A minibinder for a Panicoideae glutathione S-transferase

The target was a glutathione S-transferase from Panicoideae, possibly a single domain of it, with this sequence: MARFWAAYIDDKLLSSFLTTSTGKTDEERAEGRRQSSAAAEVLEEALKEYSKGRLFFGGDSVGYVDIVLGGFIPWLRLIDRSTGSKQFDAGMTPLLAAWLEHFGSLDAAKAVMPDLERLVAESDRVL

The starting design was a minibinder of 84 residues: MLEFFKELFEKIKKEVEKGNLEQAFRLLGLIGDPLPFFRIISLIKKGKFKEAYDVYVEAYEKYGINVDKEELKKEFEKIKKELE

The site was a mostly helical face of the target. In the starting model, the binder's first helix lay along target residues Tyr64, Ile67, Val68 and Phe72, with the charged Arg3 and Asp10 nearby. Its second helix ran from the target's Val62, Phe103 and Ala108 across Gly70 and Gly71. Its third helix met the target's Leu18, Trp75 and Leu119.

Every structure and binding outcome described here was computed, and none was measured. Each variant was made from the running best, the most favorably predicted design up to that point, and was compared with it.

Variant 1. The replacement F25A, in the binder's second helix, made the modelled interaction weaker. Phe25 had rested among the target's Val62, Ile67, Phe103, Ala108 and Ala109, a cluster of nonpolar side chains. With alanine there, the binder could not be placed reliably, so there were no new contacts to interpret. A methyl group probably left too much of that greasy surface uncovered. The starting design remained the running best.

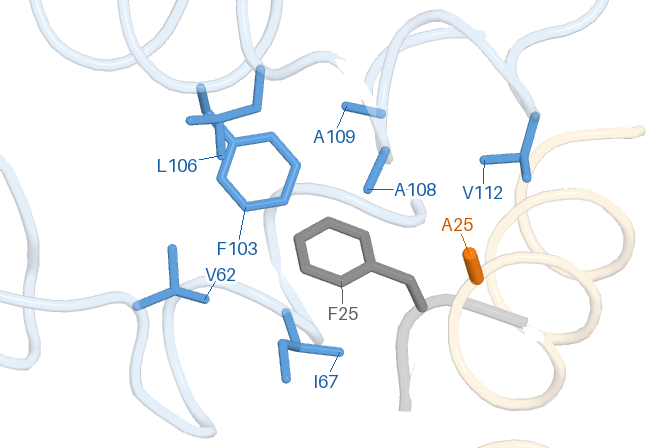
F25A is shown near target residues Val62, Ile67, Phe103 and Ala108, with the old side chain in gray, the new one in orange and the target's residues in blue. Only one of the repeated predictions is pictured each time, with dashes for its possible hydrogen bonds; a bond that most other predictions lack is treated as absent in the text.

Variant 2. With E10Q, in the first helix, the modelled interaction stayed about the same. The binder's Glu10 had formed a salt bridge with the target's Arg3, whereas the neutral glutamine found no lasting partner. Exposed ion pairs often contribute little because water competes for both charges, which may be why this one was dispensable. The replacement was not kept.

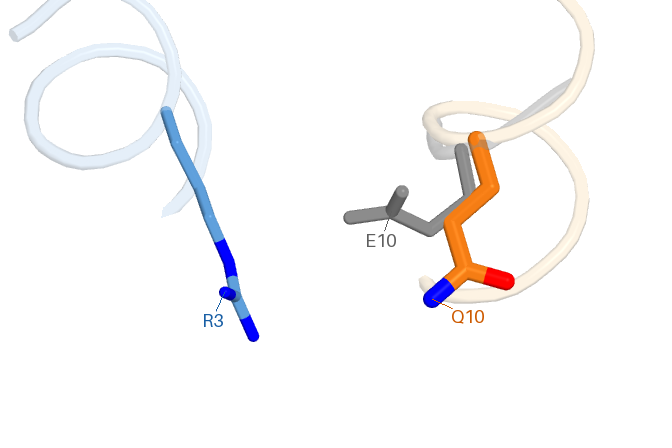
E10Q is shown beside the target's Arg3.

Variant 3. F5L, also in the first helix, weakened the modelled interaction. The ring of Phe5 had lain against the target's Leu14 and Phe72, but leucine met only the target's Asp10, a poor partner for a hydrocarbon. Farther off, binder Phe38 lost target Leu18, and binder Lys45 lost a hydrogen bond to target Thr22. Being hydrophobic was apparently not enough here without the reach and flat face of a ring. Phe5 stayed.

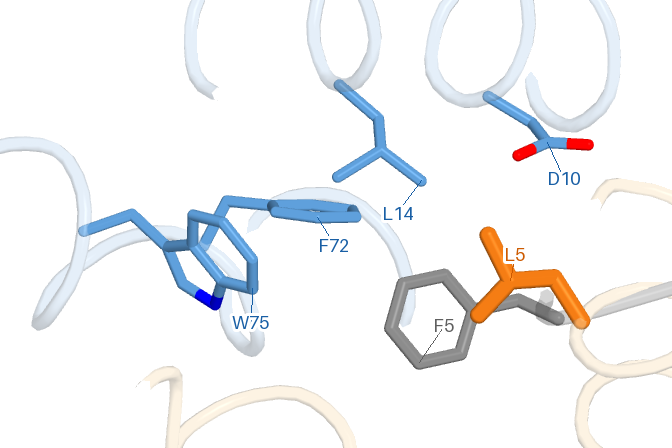
F5L is shown with target residues Asp10, Leu14, Phe72 and Trp75.

Variant 4. G32A, at the end of the second helix, and L35V, early in the third, together made the modelled interaction much stronger. Gly32 had made a backbone-to-backbone hydrogen bond with the target's Gly71. Alanine preserved it and nestled its methyl group against the target's Gly71, Pro74 and Pro114. Leu35 had touched the target's Leu119, Glu122 and Ser123, while the shorter valine met Val126 instead.

Elsewhere, binder Leu28 gained target Met113, although binder Phe38 and Ile41 gave up some packing and binder Lys62 came near the like-charged target Arg118. The methyl plausibly filled a small hollow, and alanine also suits a helix better than glycine does. Neither replacement was tested alone, however, so the credit belonged to the pair. Both were carried forward in the new running best.

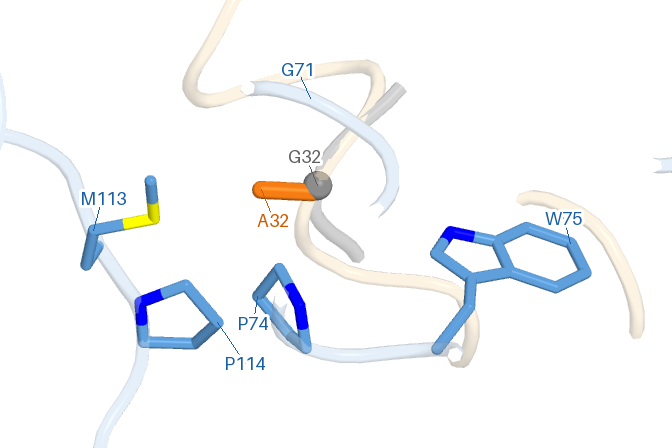
G32A is shown with target residues Gly71, Pro74, Trp75, Met113 and Pro114.

Variant 5. The modelled interaction became much weaker with F25H. Of the nonpolar target cluster around Phe25, histidine reached only Ala108. The loss spread along the second helix, where Leu28 parted from the target's Met113 and Ala32 no longer pressed against the target's Gly71 and Pro114. Histidine is aromatic, but it is smaller than phenylalanine and its nitrogens need hydrogen-bond partners. Taken with the alanine result, this suggested a need for nonpolar bulk, and Phe25 was retained.

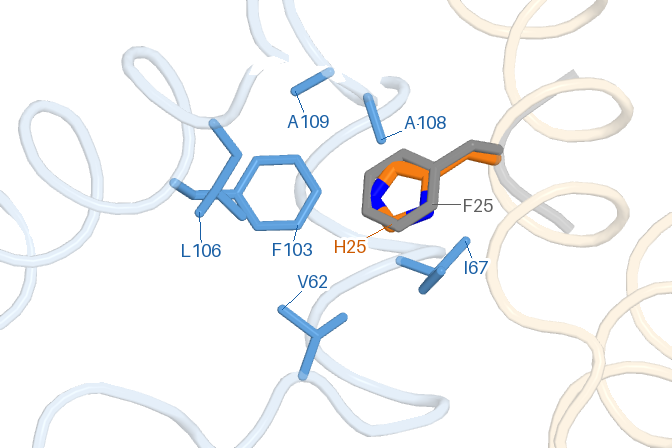
F25H is shown among target residues Val62, Ile67, Phe103, Ala108 and Ala109.

Variant 6. I31V, in the second helix, left the modelled interaction essentially unchanged. Like isoleucine, valine sat against the target's Gly71 and Phe72 and kept a backbone hydrogen bond to the target's Trp75. Both side chains are nonpolar and branch close to the backbone, and isoleucine's extra carbon seemed to add little. The running best kept Ile31.

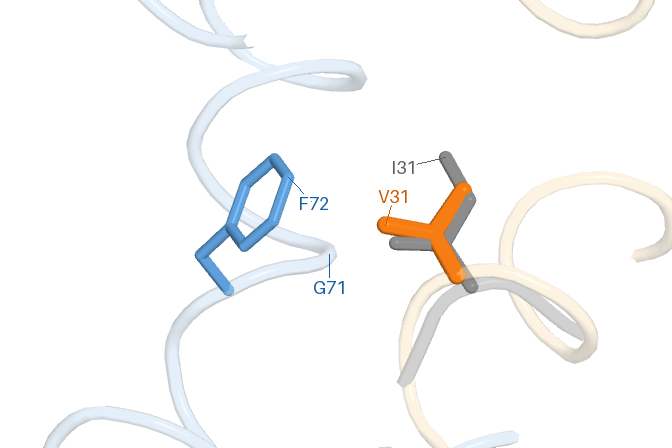
I31V is shown next to the target's Gly71 and Phe72.

Variant 7. Combining D33Q, in the loop after the second helix, with F38N, in the third helix, gave a much weaker modelled interaction. Asp33 had formed a salt bridge with the target's Arg118, while glutamine only grazed the target's Trp75 and Pro114. Phe38 had covered the target's Leu18, Trp75, Val126 and Leu127, whereas the small, polar asparagine merely brushed the surface around Trp75.

A few contacts appeared elsewhere, including binder Pro34 with target Pro74, but binder Ala32 lost target Pro114. An ion pair and a broad hydrophobic contact had gone at once, and either could have accounted for the decline. Both replacements were dropped.

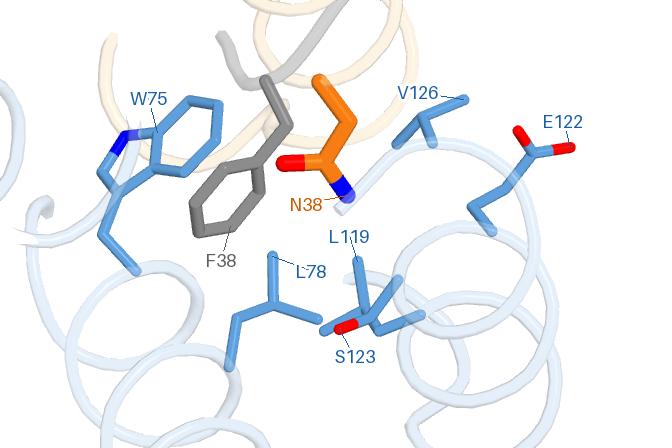
F38N is shown near target residues Trp75, Leu78, Leu119 and Val126, with the old binder laid onto the new pose.

Variant 8. M1I, at the binder's amino terminus, and D33R, in the loop, jointly weakened the modelled interaction. In the running best, Met1 had touched the target's Ala7 and Asp10, and isoleucine shifted to the target's Asp11. Arg33 made a hydrogen bond to the backbone of target Val112 and leaned on target Pro114, but the salt bridge to Arg118 was gone. Binder Ala32 and Phe38 also lost target Pro114 and Val126, respectively, despite some new packing by binder Pro34 and Val35.

A positive charge is an unlikely match for the target's Arg118. Both variants that removed Asp33 fared worse, which hinted that the acid mattered, but each carried a second replacement. The running best was unchanged.

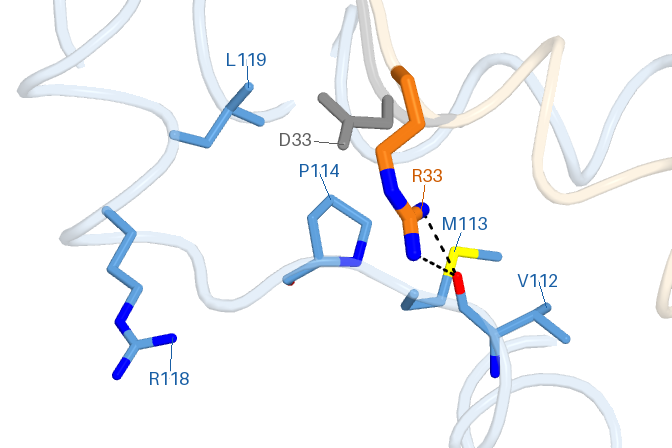
D33R is shown with target residues Val112, Pro114 and Arg118.

Variant 9. A much weaker modelled interaction followed from F9I in the first helix together with I31E in the second. Phe9 had spanned the target's Ala6, Asp10, Val68 and Phe72, with a backbone hydrogen bond to Tyr64. Isoleucine retained only Asp10 and Val68, and nearby binder Ile12 lost target Tyr64. Glu31 kept the contacts of Ile31, but placed a charge against the target's Gly71 and Phe72, where shedding water would be costly. The lost ring, the poorly placed charge or both could have been responsible, and neither replacement was kept.

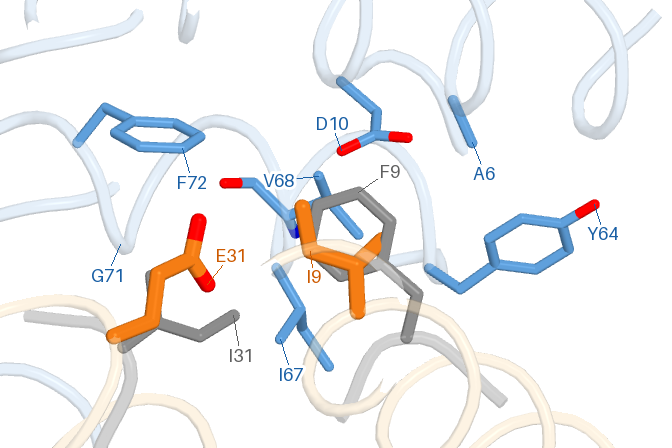
F9I and I31E are shown with target residues Ala6, Asp10, Tyr64, Val68, Gly71 and Phe72.

Variant 10. With K13L, in the first helix, the modelled interaction got weaker. Lys13 had lain against the target's Tyr64, with its charge close to the equally positive target Arg3. Leucine removed that repulsion and touched both residues, so the local contacts did not explain the result. In the second helix, though, Leu28 lost the target's Met113 and Ala32 lost its packing with the target's Gly71 and Pro114. A shift in how the whole binder sat may have outweighed any local benefit. Lys13 stayed.

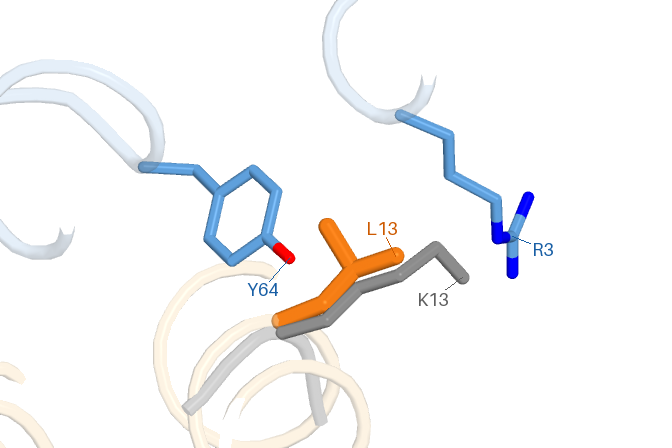
K13L is shown beside the target's Arg3 and Tyr64.

Variant 11. A32E made the modelled interaction much weaker. Ala32 had fitted against the target's Gly71, Pro74 and Pro114, at a point where the two backbones were close enough to hydrogen-bond. With glutamate, the prediction settled on no trustworthy arrangement of the complex. A longer, charged side chain probably found neither room nor a compensating charge in that tight spot, and it was discarded.

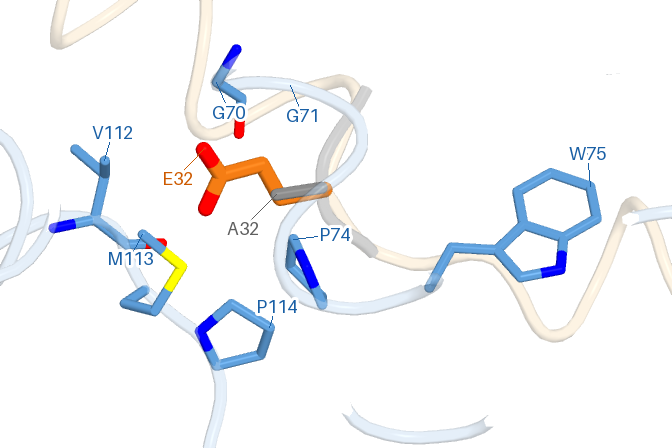
A32E is shown with target residues Gly71, Pro74, Trp75 and Pro114.

Variant 12. Under A32Y, at the same position, the modelled interaction was much weaker than for the running best. Alanine's close fit against the target's Gly71, Pro74 and Pro114 again gave way to an uncertain placement of the binder. Tyrosine is uncharged, so charge alone could not explain both results. Size was the simpler inference, since glycine and alanine had been accommodated and both larger residues had not. Ala32 was retained.

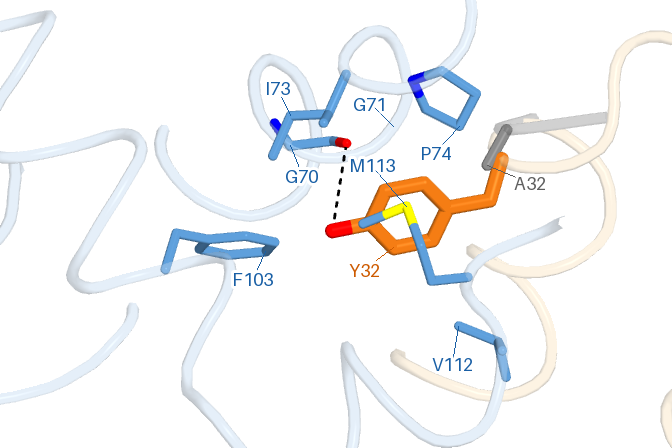
A32Y is shown with target residues Gly70, Gly71, Pro74 and Met113.

Variant 13. L2H, in the loop at the binder's amino terminus, strengthened the modelled interaction. Leu2 had made only glancing contact with the target's Asp10 and Leu18. Histidine settled against Asp10 and formed both side-chain and backbone hydrogen bonds with it, while binder Met1 gained a backbone hydrogen bond to the target's Asp11. This edge of the site was acidic, and a hydrogen-bond donor presumably suited it better than a loosely held hydrocarbon. The variant became the running best.

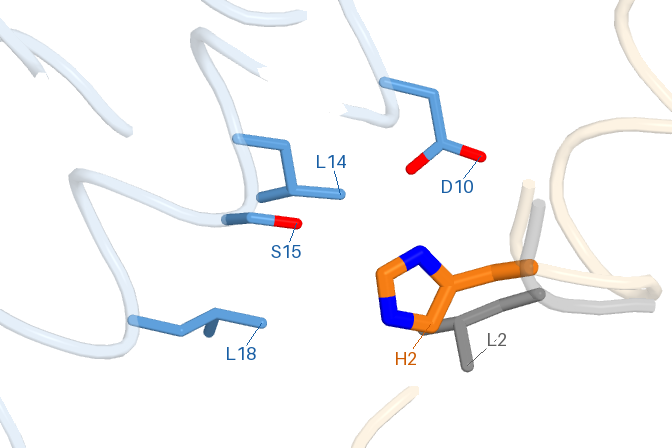
L2H is shown with target residues Asp10, Leu14, Ser15 and Leu18.

Variant 14. G29A, in the second helix, made no appreciable difference to the modelled interaction. Gly29 had scarcely reached the target's Val112, and alanine's methyl group came to rest against it. The added contact was chemically sensible but perhaps too small to matter, and the replacement was not carried forward.

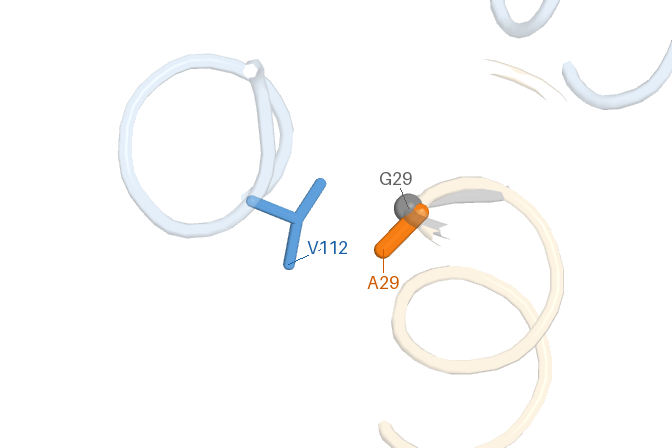
G29A is shown next to the target's Val112.

Variant 15. The modelled interaction held about level with F49Y, in the fourth helix. Neither phenylalanine nor tyrosine made lasting contact with the target, so the added hydroxyl had no partner there. Binder Pro34 picked up a contact with target Val126, without evident benefit. The running best kept Phe49.

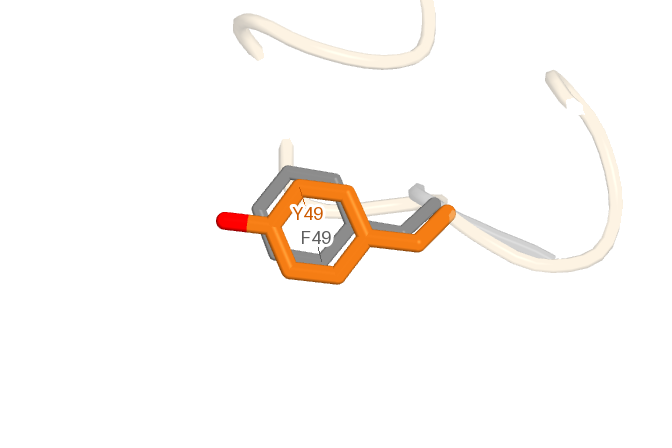
F49Y is shown with no target residue close enough to be drawn.

Variant 16. F25V and R26Y, neighbors in the second helix, together made the modelled interaction much weaker. Valine reached the target's Ile67 and Ala108 but left Val62, Phe103 and Ala109 untouched. Tyr26, like the arginine before it, only skimmed the target's Val112. Binder Arg39 gained target Val126, but binder Phe9, Glu10 and Leu28 lost their contacts with target Ala6, Arg3 and Met113, respectively. The lost bulk at position 25 fitted the earlier alanine and histidine results, although a contribution from R26Y could not be excluded. Neither was kept.

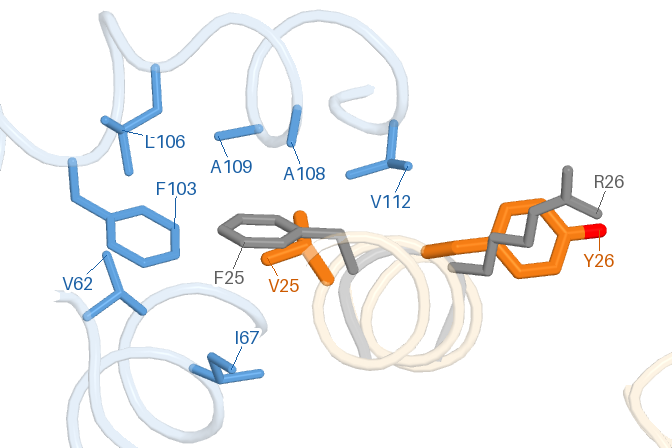
F25V and R26Y are shown with target residues Val62, Ile67, Phe103, Ala108 and Val112.

Variant 17. The modelled interaction got stronger with M1Q, at the amino terminus. Met1 had touched the target's Ala7 and Asp10 and made a backbone hydrogen bond to Asp11. Glutamine kept only the hydrogen bond, so the contacts did not account for the gain. A polar side chain may simply have been more comfortable at this exposed, acidic edge. Gln1 was carried forward in the new running best.

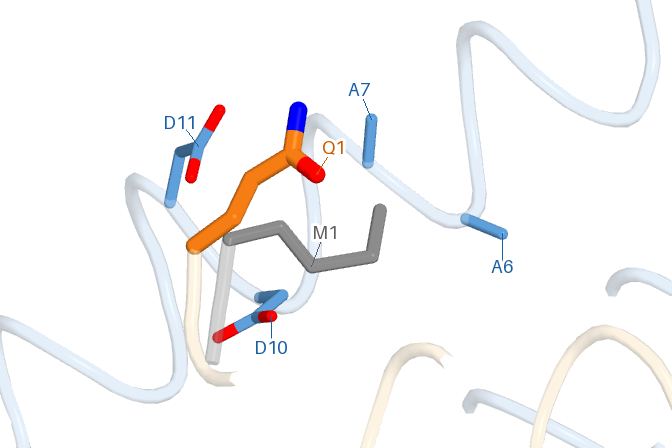
M1Q is shown with target residues Ala6, Ala7, Asp10 and Asp11.

Variant 18. I41K, in the third helix, left the modelled interaction about where it had been. Ile41 had touched the target in the starting design but no longer did so consistently, and neither did lysine. Binder Phe25 gained target Val112, while binder Phe37 lost target Trp75. The new charge was probably tolerated because it stayed clear of the interface, and it was not adopted.

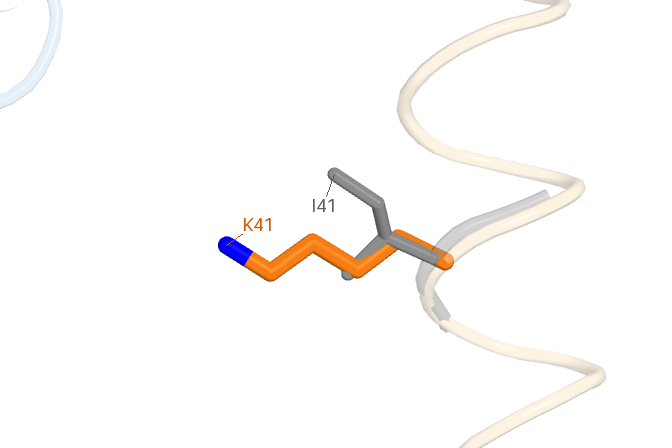
I41K is shown with no target residue near enough to appear.

Variant 19. With E7F, in the first helix, the modelled interaction was much the same as before. Neither the glutamate nor the phenylalanine engaged the target steadily. Binder Phe25 gained target Val112, and binder Val35 lost target Val126. The extra ring apparently offered nothing without a target surface to cover, so Glu7 stayed.

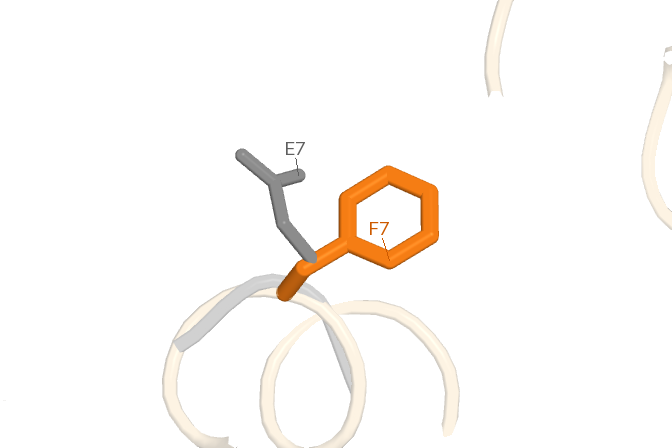
E7F is shown with no target residue within drawing range.

The overall best was variant 17, which carried M1Q, L2H, G32A and L35V. Its modelled interaction was much stronger than that of the starting design, and its interface was predicted with confidence. Its sequence was: QHEFFKELFEKIKKEVEKGNLEQAFRLLGLIADPVPFFRIISLIKKGKFKEAYDVYVEAYEKYGINVDKEELKKEFEKIKKELE

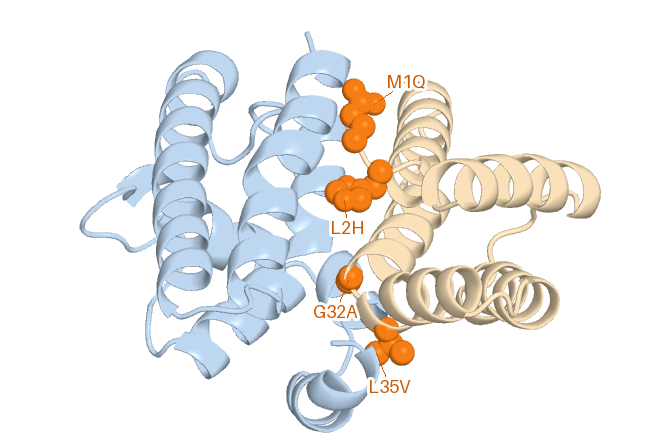
The whole final complex is shown with the target in pale blue, the binder in pale orange and the side chains that differ from the start as orange spheres.

For this target, the predictions favored a hydrophobic core built on large aromatic side chains. The clearest cases were binder Phe25, against the target's Val62, Phe103, Ala108 and Ala109, and binder Phe5, against the target's Leu14, Phe72 and Trp75. Binder Phe9, over target Val68 and Phe72, and binder Phe38, over target Leu18, Trp75, Val126 and Leu127, also looked worth preserving, though each was replaced only alongside another residue. Binder Ile12 and Leu28 added nonpolar packing that was never tested directly, and position 31 accepted either isoleucine or valine.

Where the binder crossed the target's Gly71, the predictions favored a very small side chain at position 32, with alanine there and valine at position 35 as the best pairing tried. At the edges they favored polar residues, with Gln1 and His2 beside the target's Asp10 and Asp11 and, less certainly, Asp33 facing the target's Arg118.

The changes to avoid, by these predictions, were shrinking the core aromatics or making them polar, putting a large side chain at position 32, replacing Lys13 with leucine and possibly placing a charge at position 31. Replacements at binder positions 7, 10, 29, 41 and 49 made little predicted difference.